# Designing a minibinder against the ribonuclease P protein component: an edit-by-edit walkthrough

The difficulty with this site is that it is greasy and positively charged at once. The target is the protein component of ribonuclease P from a Flavobacteriales bacterium, part of the enzyme that trims precursor tRNAs. A binder here has to cover exposed aromatic and aliphatic side chains while living beside lysines and an arginine. Nothing below was measured at the bench: the structures and the binding outcomes are all computational predictions.

Target sequence: MFSFHKQERLNNKKRINKLFRSGKFFSQEPFQIYWLETKQEKNIIELLVSVPKKNIKFAVNRNIIKRMVKEAYRLNKKALQEQVNREKKSFSVAIIYMNNKIPSYLYVEKKIKLILERFTTII

Starting binder, 64 residues: DEEEEEKAVEVATEIIDEYEGMSDKKEGYRLAYKKYEDKVKENPSLDTEKARALLLGFQILADQ

Backbone model:
């Protein structure tokens, strides 16, 4: 199993700034989601996953949660990616973990599926 | 509420602009967040989702 390809990573400073300045957001406990349509040559979703230190103290635990979210995304993104390709759109997306407890993978995947379903209906 | 949101965003933006030029990016975020918290203590209406989103974006960039 593979994590993100480089082109699916949101790491461009200007696009991150614009996402948080101008983006739209919604909540799906335990996550907060920010998103913004962008103009890029590829029809792509750039994803950033953040687990704030104020919520999860130790880096090893933050990395575990990030990996769970990225894996759940990777396994469940197909329909959303196909829609974005068909509609010739691009997006910046950030998924932020808001809880102070380490979740199970099954819980994360359930919530990521709901997030992706909701995203397909609002774009 | 829209006026409060605009003011909260304006205050957060001014604080971020003050500190984003620091060479130590993590320290810049720490100082900006502390100043933002102090402003919120003085005026709780500044604590809005959009203003917190700006600080979150600054934190993410500082951690890169």
């Amino acid at each position: 199993m593979f994590s993100f390809h480089k082109q699916e990573r949101l790491n461009n400073k200007k696009r991150i700034n614009k996402l948080f300045r101008s983006g739209k957001f919604f909540s799906q406990e335990p996550f907060q989601i920010y998103w913004l349509e962008t103009k890029q040559e590829k029809n792509i979703i750039e994803l950033l996953v953040s687990v704030p230190k104020k919520n999860i103290k130790f880096a090893v635990n933050r990395n575990i949660i990030k990996r769970m979210v990225k894996e759940a995304y990777r396994l469940n993104k197909k329909a959303l990616q196909e829609q974005v390709n068909r509609e010739k759109k691009s997006f910046s997306v950030a998924i932020i973990y808001m809880n102070n407890k380490i979740p199970s993978y099954l819980y994360v995947e359930k919530k990521i599926k709901l997030i992706l379903e909701r995203f397909t209906t609002i774009i | 509420d829209e006026e409060e949101e605009e003011k909260a965003v304006e205050v957060a933006t001014e604080i971020i602009d003050e500190y984003e030029g620091m060479s130590d990016k993590k320290e810049g975020y720490r100082l900006a967040y502390k100043k933002y918290e102090d402003k919120v203590k003085e005026n709780p209406s500044l604590d809005t989702e959009k203003a917190r989103a700006l600080l979150l974006g600054f934190q993410i960039l500082a951690d890169q």

The target's helices supply Lys13, Ile16, Asn17, Phe20 and Arg21. Its strands add Phe25, Tyr34, Leu48, Ser50 and Ile96, and its loops add Asn11 and Lys54. The starting binder met this surface mostly with its third helix. Leu56 and Ile60 covered Phe20, with Leu56 also reaching Ile96 and Ile60 reaching Leu48 and Ser50. Leu61 sat against Lys13 and Ile16, Leu54 against Arg21, Ala53 against Tyr34, and Glu49 against Phe25. Just past the helix, the Gln64 side chain hydrogen-bonded to the backbone of Asn11.

Each variant below is compared with the running best, which at first is the starting binder.

## L54I + L61M

Both edits were on the binder's third helix. Leu54 lay against the target's Arg21, and Leu61 against Lys13 and Ile16.

Binder with L54I + L61M: a weaker predicted hit than the running best, which stayed in place. Ile54 only grazed Phe20 and Arg21, while Met61 kept Ile16 but swapped Lys13 for Asn17. The Gln64 hydrogen bond also disappeared, and a new salt bridge from the binder's Glu20 to Arg21 evidently did not compensate. Poorer packing is the likely reason, but the pair can't be separated.

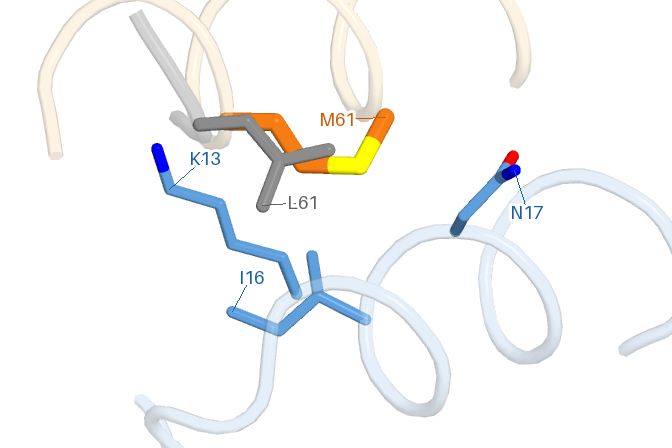
Close-up of L61M, with the old side chain in gray, the new one in orange and the target's Lys13, Ile16 and Asn17 in blue. The close-ups each come from a single predicted structure, whose polar contacts are dashed; only those that persist from model to model count as bonds in the text.

## K25D

Lys25 is on the binder's second helix and had no lasting contact with the target. The edit reversed its charge.

One would expect the K25D variant, compared with the running best, to bind the target about as tightly, so the running best was unchanged. Asp25 made no lasting contact either. The position probably lies too far from the interface for its charge to matter much.

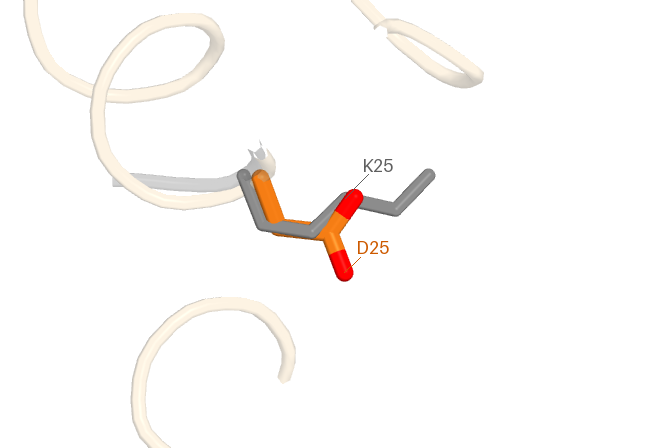
Close-up of K25D, where no target residue is close enough to be drawn.

## E49L

Glu49, on the third helix, rested against the target's Phe25. The edit exchanged an acid for a greasy side chain of moderate size.

According to the structural model, E49L leaves binding to the target more or less unaffected, and it was not carried forward. Leu49 rested on Phe25 just as Glu49 had. A leucine beside a phenylalanine sounds like an upgrade, but the contact was already there, which may be why little changed.

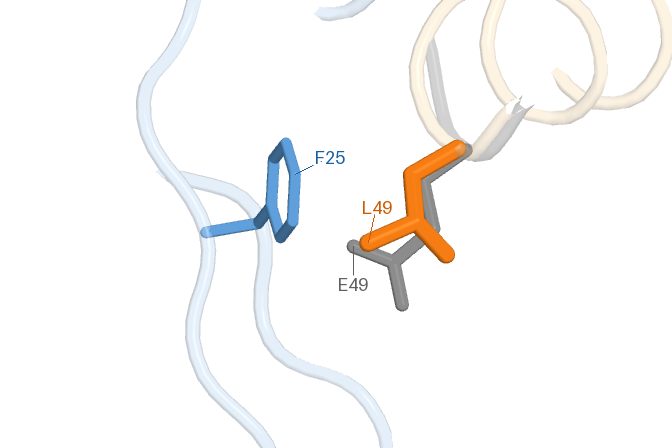
Close-up of E49L beside the target's Phe25.

## L54S

This edit returned to Leu54, the neighbor of the target's Arg21, and replaced it with a small polar residue.

With L54S introduced, the predicted affinity of the binder for the target fell, and the running best stayed. Ser54 barely reached Phe20 and Arg21, and the Gln64 hydrogen bond to Asn11 was lost as well. The simplest inference is that serine is too small and too polar to replace leucine's nonpolar cover.

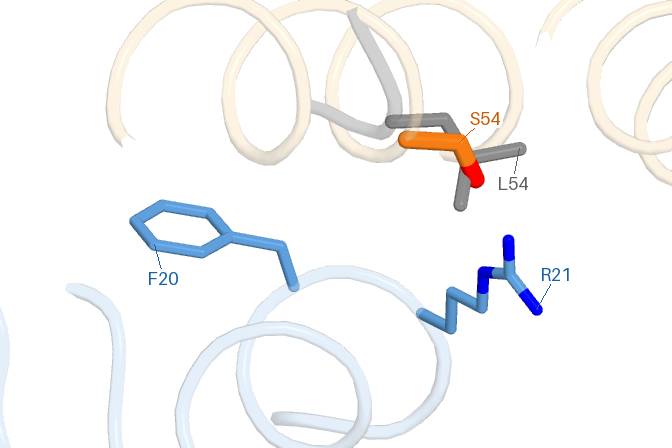
Close-up of L54S near the target's Phe20 and Arg21.

## L54M + L61Q

Here Leu54, against Arg21, became methionine, and Leu61, against Lys13 and Ile16, became glutamine.

Note: L54M + L61Q is expected to weaken the complex with the target, so it was dropped. Met54 held on to Arg21. Gln61 stayed against Lys13 and Ile16 and even gained hydrogen bonds, to the backbone of Lys13 and to Asn17, while Gln64 lost its own. One plausible reading is that a polar side chain pays a price for sitting by Ile16 that the new bonds didn't repay, though L54M may have contributed.

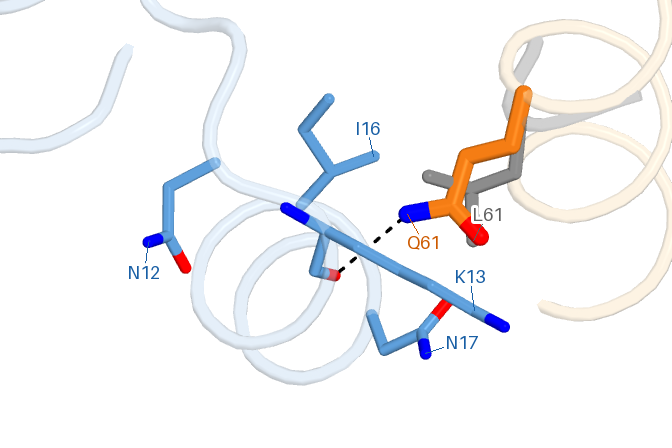
Close-up of L61Q with the target's Asn12, Lys13, Ile16 and Asn17.

## K50Q + L56R

Lys50, on the third helix, had no lasting partner on the target. Leu56, one helix turn and a half further along, covered Phe20 and Ile96.

Binder with K50Q + L56R: again a weaker hit than the running best, by prediction, and not kept. Gln50 picked up hydrogen bonds to the backbone of Phe20 and Arg21. Arg56 still lay over Phe20 and Ile96 and touched Tyr34 too. The likelier culprit is the charge placed among greasy residues at 56, but this pairing can't prove it.

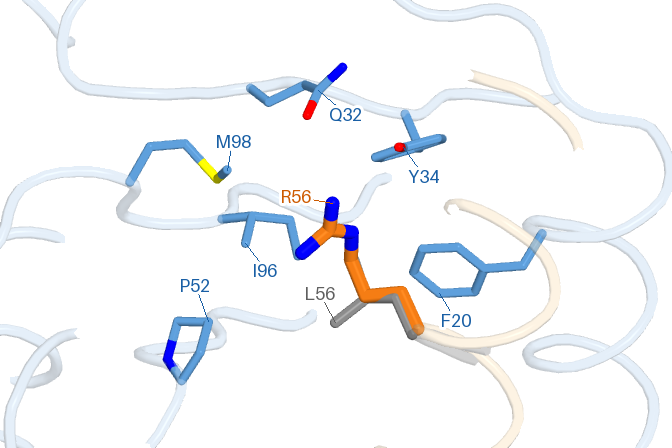
Close-up of L56R with the target's Phe20, Gln32, Tyr34, Pro52, Ile96 and Met98.

## G57I

Gly57 sits in the middle of the third helix, where it just brushed the target's Ile16 and Phe20. The edit put a bulky, branched side chain there.

One would expect the G57I variant, compared with the running best, to bind the target far more weakly, and the running best held. The model could not settle on a trustworthy placement for this binder, so there are no new contacts to interpret. Isoleucine's bulk at a close-packed spot is a reasonable suspect.

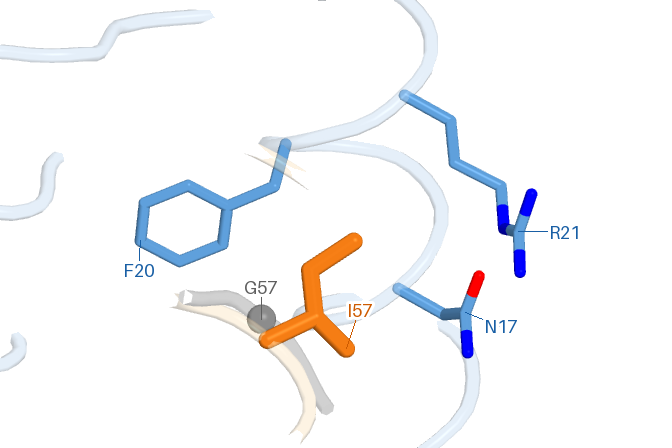
Close-up of G57I with the target's Asn17, Phe20 and Arg21.

## T13D + Y19F

Both edits were on the first helix, and neither Thr13 nor Tyr19 had a lasting contact with the target.

According to the structural model, T13D + Y19F increases binding to the target. Both edits were carried forward in a new running best. Asp13 formed a salt bridge with the target's Arg21, while Phe19 still touched nothing on the target. Opposite charges meeting at Arg21 is the obvious explanation, although the two edits were never tested apart.

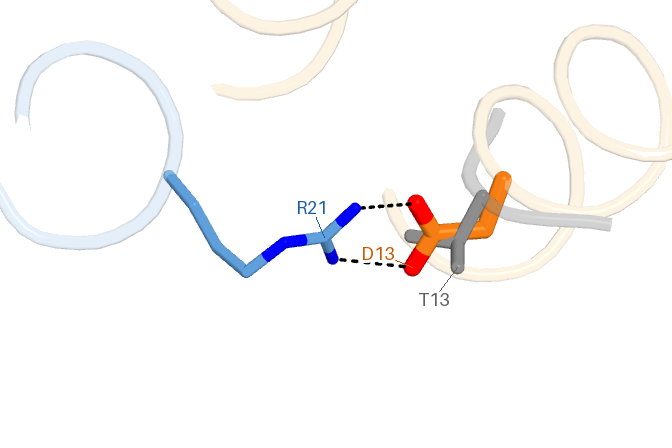
Close-up of T13D beside the target's Arg21.

## D63E

Asp63, near the end of the third helix, had no lasting target contact. The edit kept the negative charge and lengthened the side chain.

With D63E introduced, the predicted affinity of the binder for the target held roughly steady, and the running best was not replaced. Glu63 found no partner either, as one might expect where the charge is unchanged and the target is out of reach.

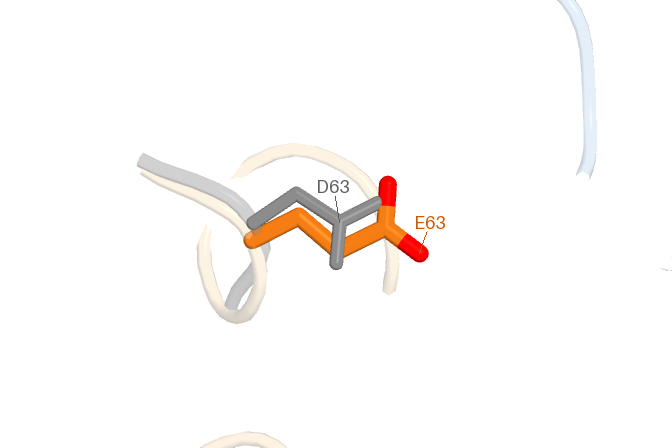
Close-up of D63E, where no target residue is close enough to be drawn.

## L61A

Leu61, against the target's Lys13 and Ile16, was cut back to alanine with nothing else altered.

Note: L61A is expected to weaken the complex with the target, and by a large margin, so the running best stood. Ala61 kept Lys13 but lost Ile16. Gln64 moved onto Ile16 and gave up its hydrogen bond to Asn11, and Leu56 lost its contact with Tyr34. Lost nonpolar bulk is the natural inference.

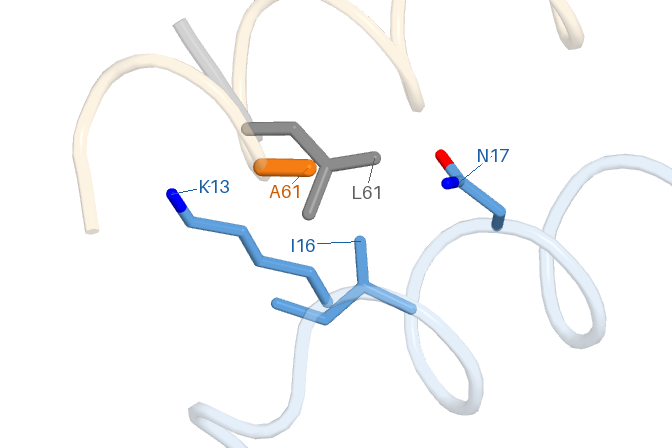
Close-up of L61A with the target's Lys13, Ile16 and Asn17.

## G57N + Q64M

Gly57 brushed Phe20, and Gln64 hydrogen-bonded to the backbone of Asn11. The first became asparagine, the second methionine.

Binder with G57N + Q64M: a comparable predicted hit to the running best, which was retained. Asn57 hydrogen-bonded to Asn17 and lay against Phe20. Met64 gave up the hydrogen bond but covered Asn11, Lys13 and Ile16. The binder's Tyr33 gained a hydrogen bond to Lys54, while Ile60 lost Ile16. These gains and losses may roughly cancel.

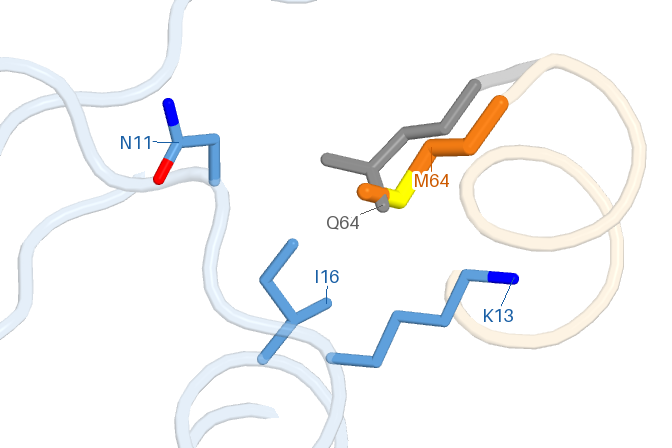
Close-up of Q64M with the target's Asn11, Lys13 and Ile16.

## R52D

Arg52, on the third helix, sat near the target's Lys54, positive facing positive. The edit made it negative.

One would expect the R52D variant, compared with the running best, to bind the target more weakly, so the running best remained. On charge alone this is a surprise. Asp52 formed no lasting contact with Lys54, and Ile60 lost its touch on Ile16. The contacts don't fully explain the drop.

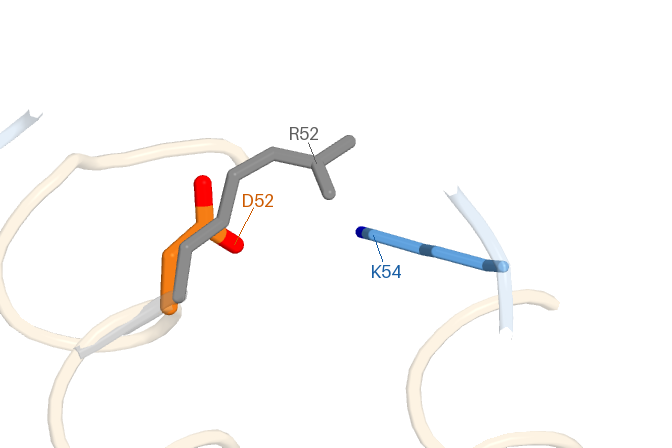
Close-up of R52D near the target's Lys54.

## L54T

Leu54 was edited again, this time alone and to threonine. As before, the leucine lay against Arg21.

According to the structural model, L54T decreases binding to the target substantially, and it was not adopted. Thr54 still rested on Arg21, though Ile60 lost Ile16. Keeping one contact was clearly not enough; the smaller side chain and its polar hydroxyl are the probable problem.

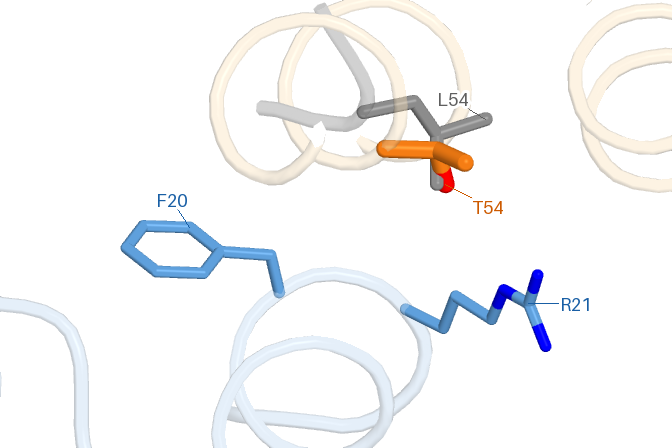
Close-up of L54T with the target's Phe20 and Arg21.

## D13T + L61A

This variant returned position 13 to threonine, removing the salt bridge to Arg21, and again trimmed Leu61, the neighbor of Lys13 and Ile16.

With D13T + L61A introduced, the predicted affinity of the binder for the target fell sharply, leaving the running best as it was. Thr13 only skimmed Arg21. Ala61 still touched Lys13 and Ile16, and Gln64 shifted onto both, losing its bond to Asn11. L61A had already been very costly alone, so how much D13T added is unclear.

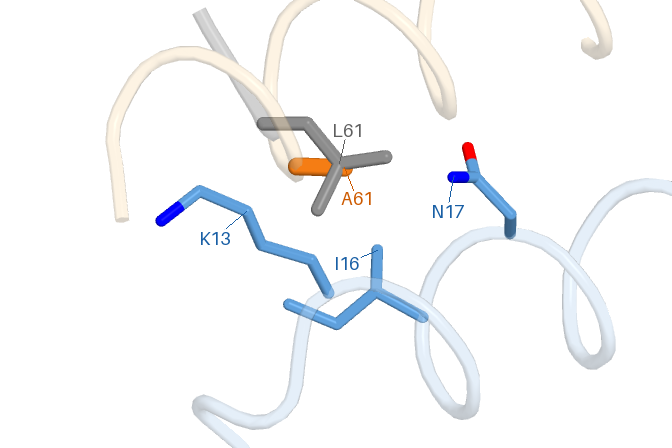
Close-up of L61A in this variant, with the target's Lys13, Ile16 and Asn17.

## K50R

Lys50 still had no lasting contact with the target. The edit kept the positive charge but changed the side chain to arginine.

Note: K50R is expected to strengthen the complex with the target, and it became part of the running best. The Arg50 side chain hydrogen-bonded to the backbone of Phe20, Arg21 and Gly23 and lay against Arg21 and Ser22. Ala53 also came to rest on Phe20. Arginine can make several hydrogen bonds at once, which probably outweighed having another positive charge near Arg21.

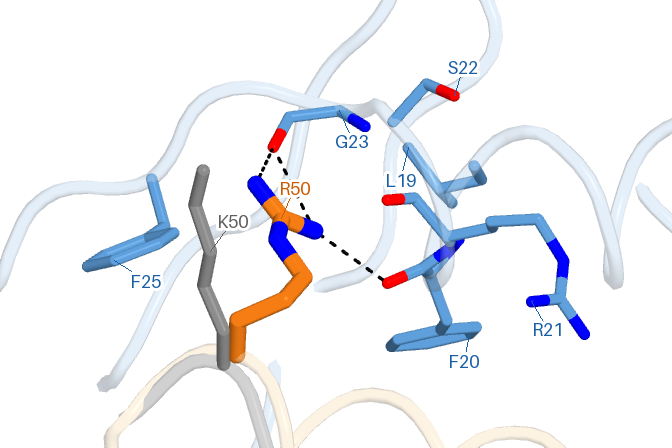
Close-up of K50R with the target's Leu19, Phe20, Arg21, Ser22, Gly23 and Phe25.

## K25P

Lys25, on the second helix and without a target contact, was edited to proline.

Binder with K25P: predicted to be a hit comparable to the running best, which did not change. Pro25 touched nothing on the target. Proline often disturbs helices, but no cost showed here, in keeping with a position away from the interface.

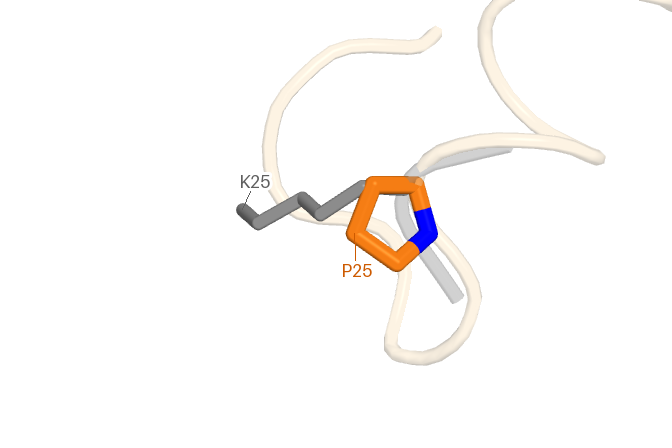
Close-up of K25P, where no target residue is close enough to be drawn.

## E6K + L54V

Glu6, on the first helix, had no lasting target contact. Leu54, against Arg21, became valine.

One would expect the E6K + L54V variant, compared with the running best, to bind the target about as tightly, so neither edit was carried forward. Lys6 made no contact, and Val54 stayed on Arg21. Valine is close to threonine in shape but lacks the hydroxyl, which suggests that position 54 cares about being nonpolar.

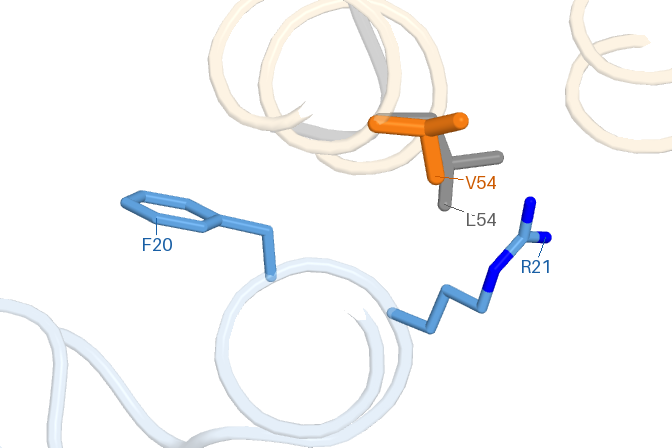
Close-up of L54V with the target's Phe20 and Arg21.

## Y33F

Tyr33, on the second helix, only skimmed the target's Lys54. The edit removed its hydroxyl.

According to the structural model, Y33F leaves binding to the target essentially unaffected, and the running best stayed. Phe33 lost even that faint touch, which was probably too weak to matter.

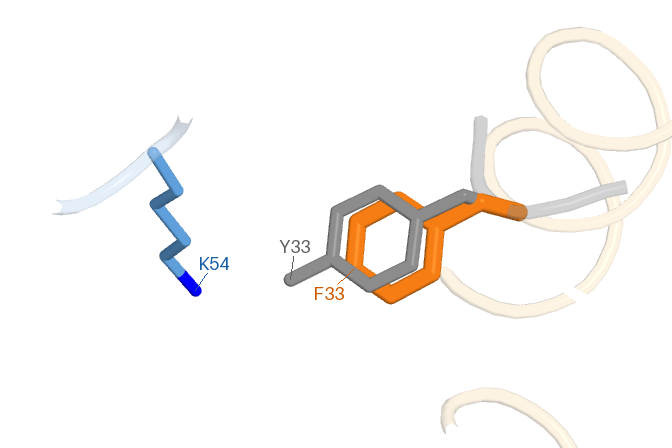
Close-up of Y33F near the target's Lys54.

## The final design

The overall best was the starting binder plus T13D, Y19F and K50R, and it was predicted to bind far better than the start.

Final binder sequence: DEEEEEKAVEVADEIIDEFEGMSDKKEGYRLAYKKYEDKVKENPSLDTERARALLLGFQILADQ

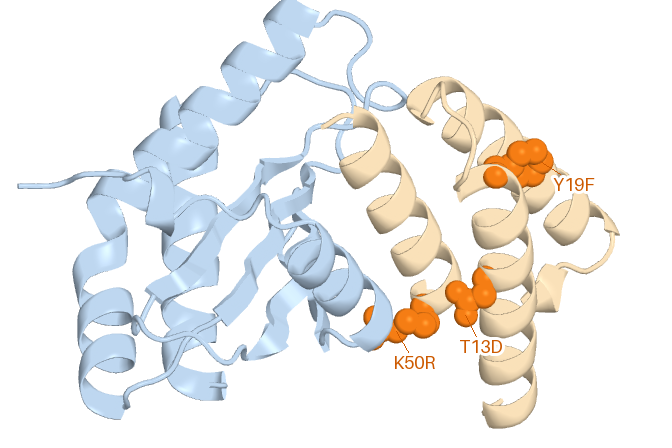
The whole final complex, with the target in pale blue, the binder in pale orange and the side chains that differ from the start shown as orange spheres.

## What this target wants from a binder

The predictions favor a third helix with a nonpolar face. Position 61 carried the most evidence: alanine was very costly there, and methionine and glutamine each appeared in weaker pairs, so leucine is the safe choice for Lys13 and Ile16. Position 54, over Arg21, favored leucine, with valine apparently tolerated. Serine and threonine both hurt, while isoleucine and methionine were seen only in weaker pairs. Leucine at 56 looks worth keeping over Phe20 and Ile96, though the case against arginine there is confounded with K50Q.

Around Arg21, the predictions favor polar groups with a definite partner: arginine at 50 to bond the backbone of Phe20, Arg21 and Gly23, and probably an acid at 13 to pair with Arg21 itself, a credit formally shared with Y19F.

Avoid isoleucine at 57, although asparagine was tolerated alongside Q64M. Keep arginine at 52 despite nearby Lys54, since the obvious charge swap was predicted to hurt. The Gln64 hydrogen bond seems replaceable, at least by methionine when paired with G57N. Positions 25, 33, 49 and 63 accepted the edits tried with little predicted change, so they are better places to tune other properties than to look for affinity.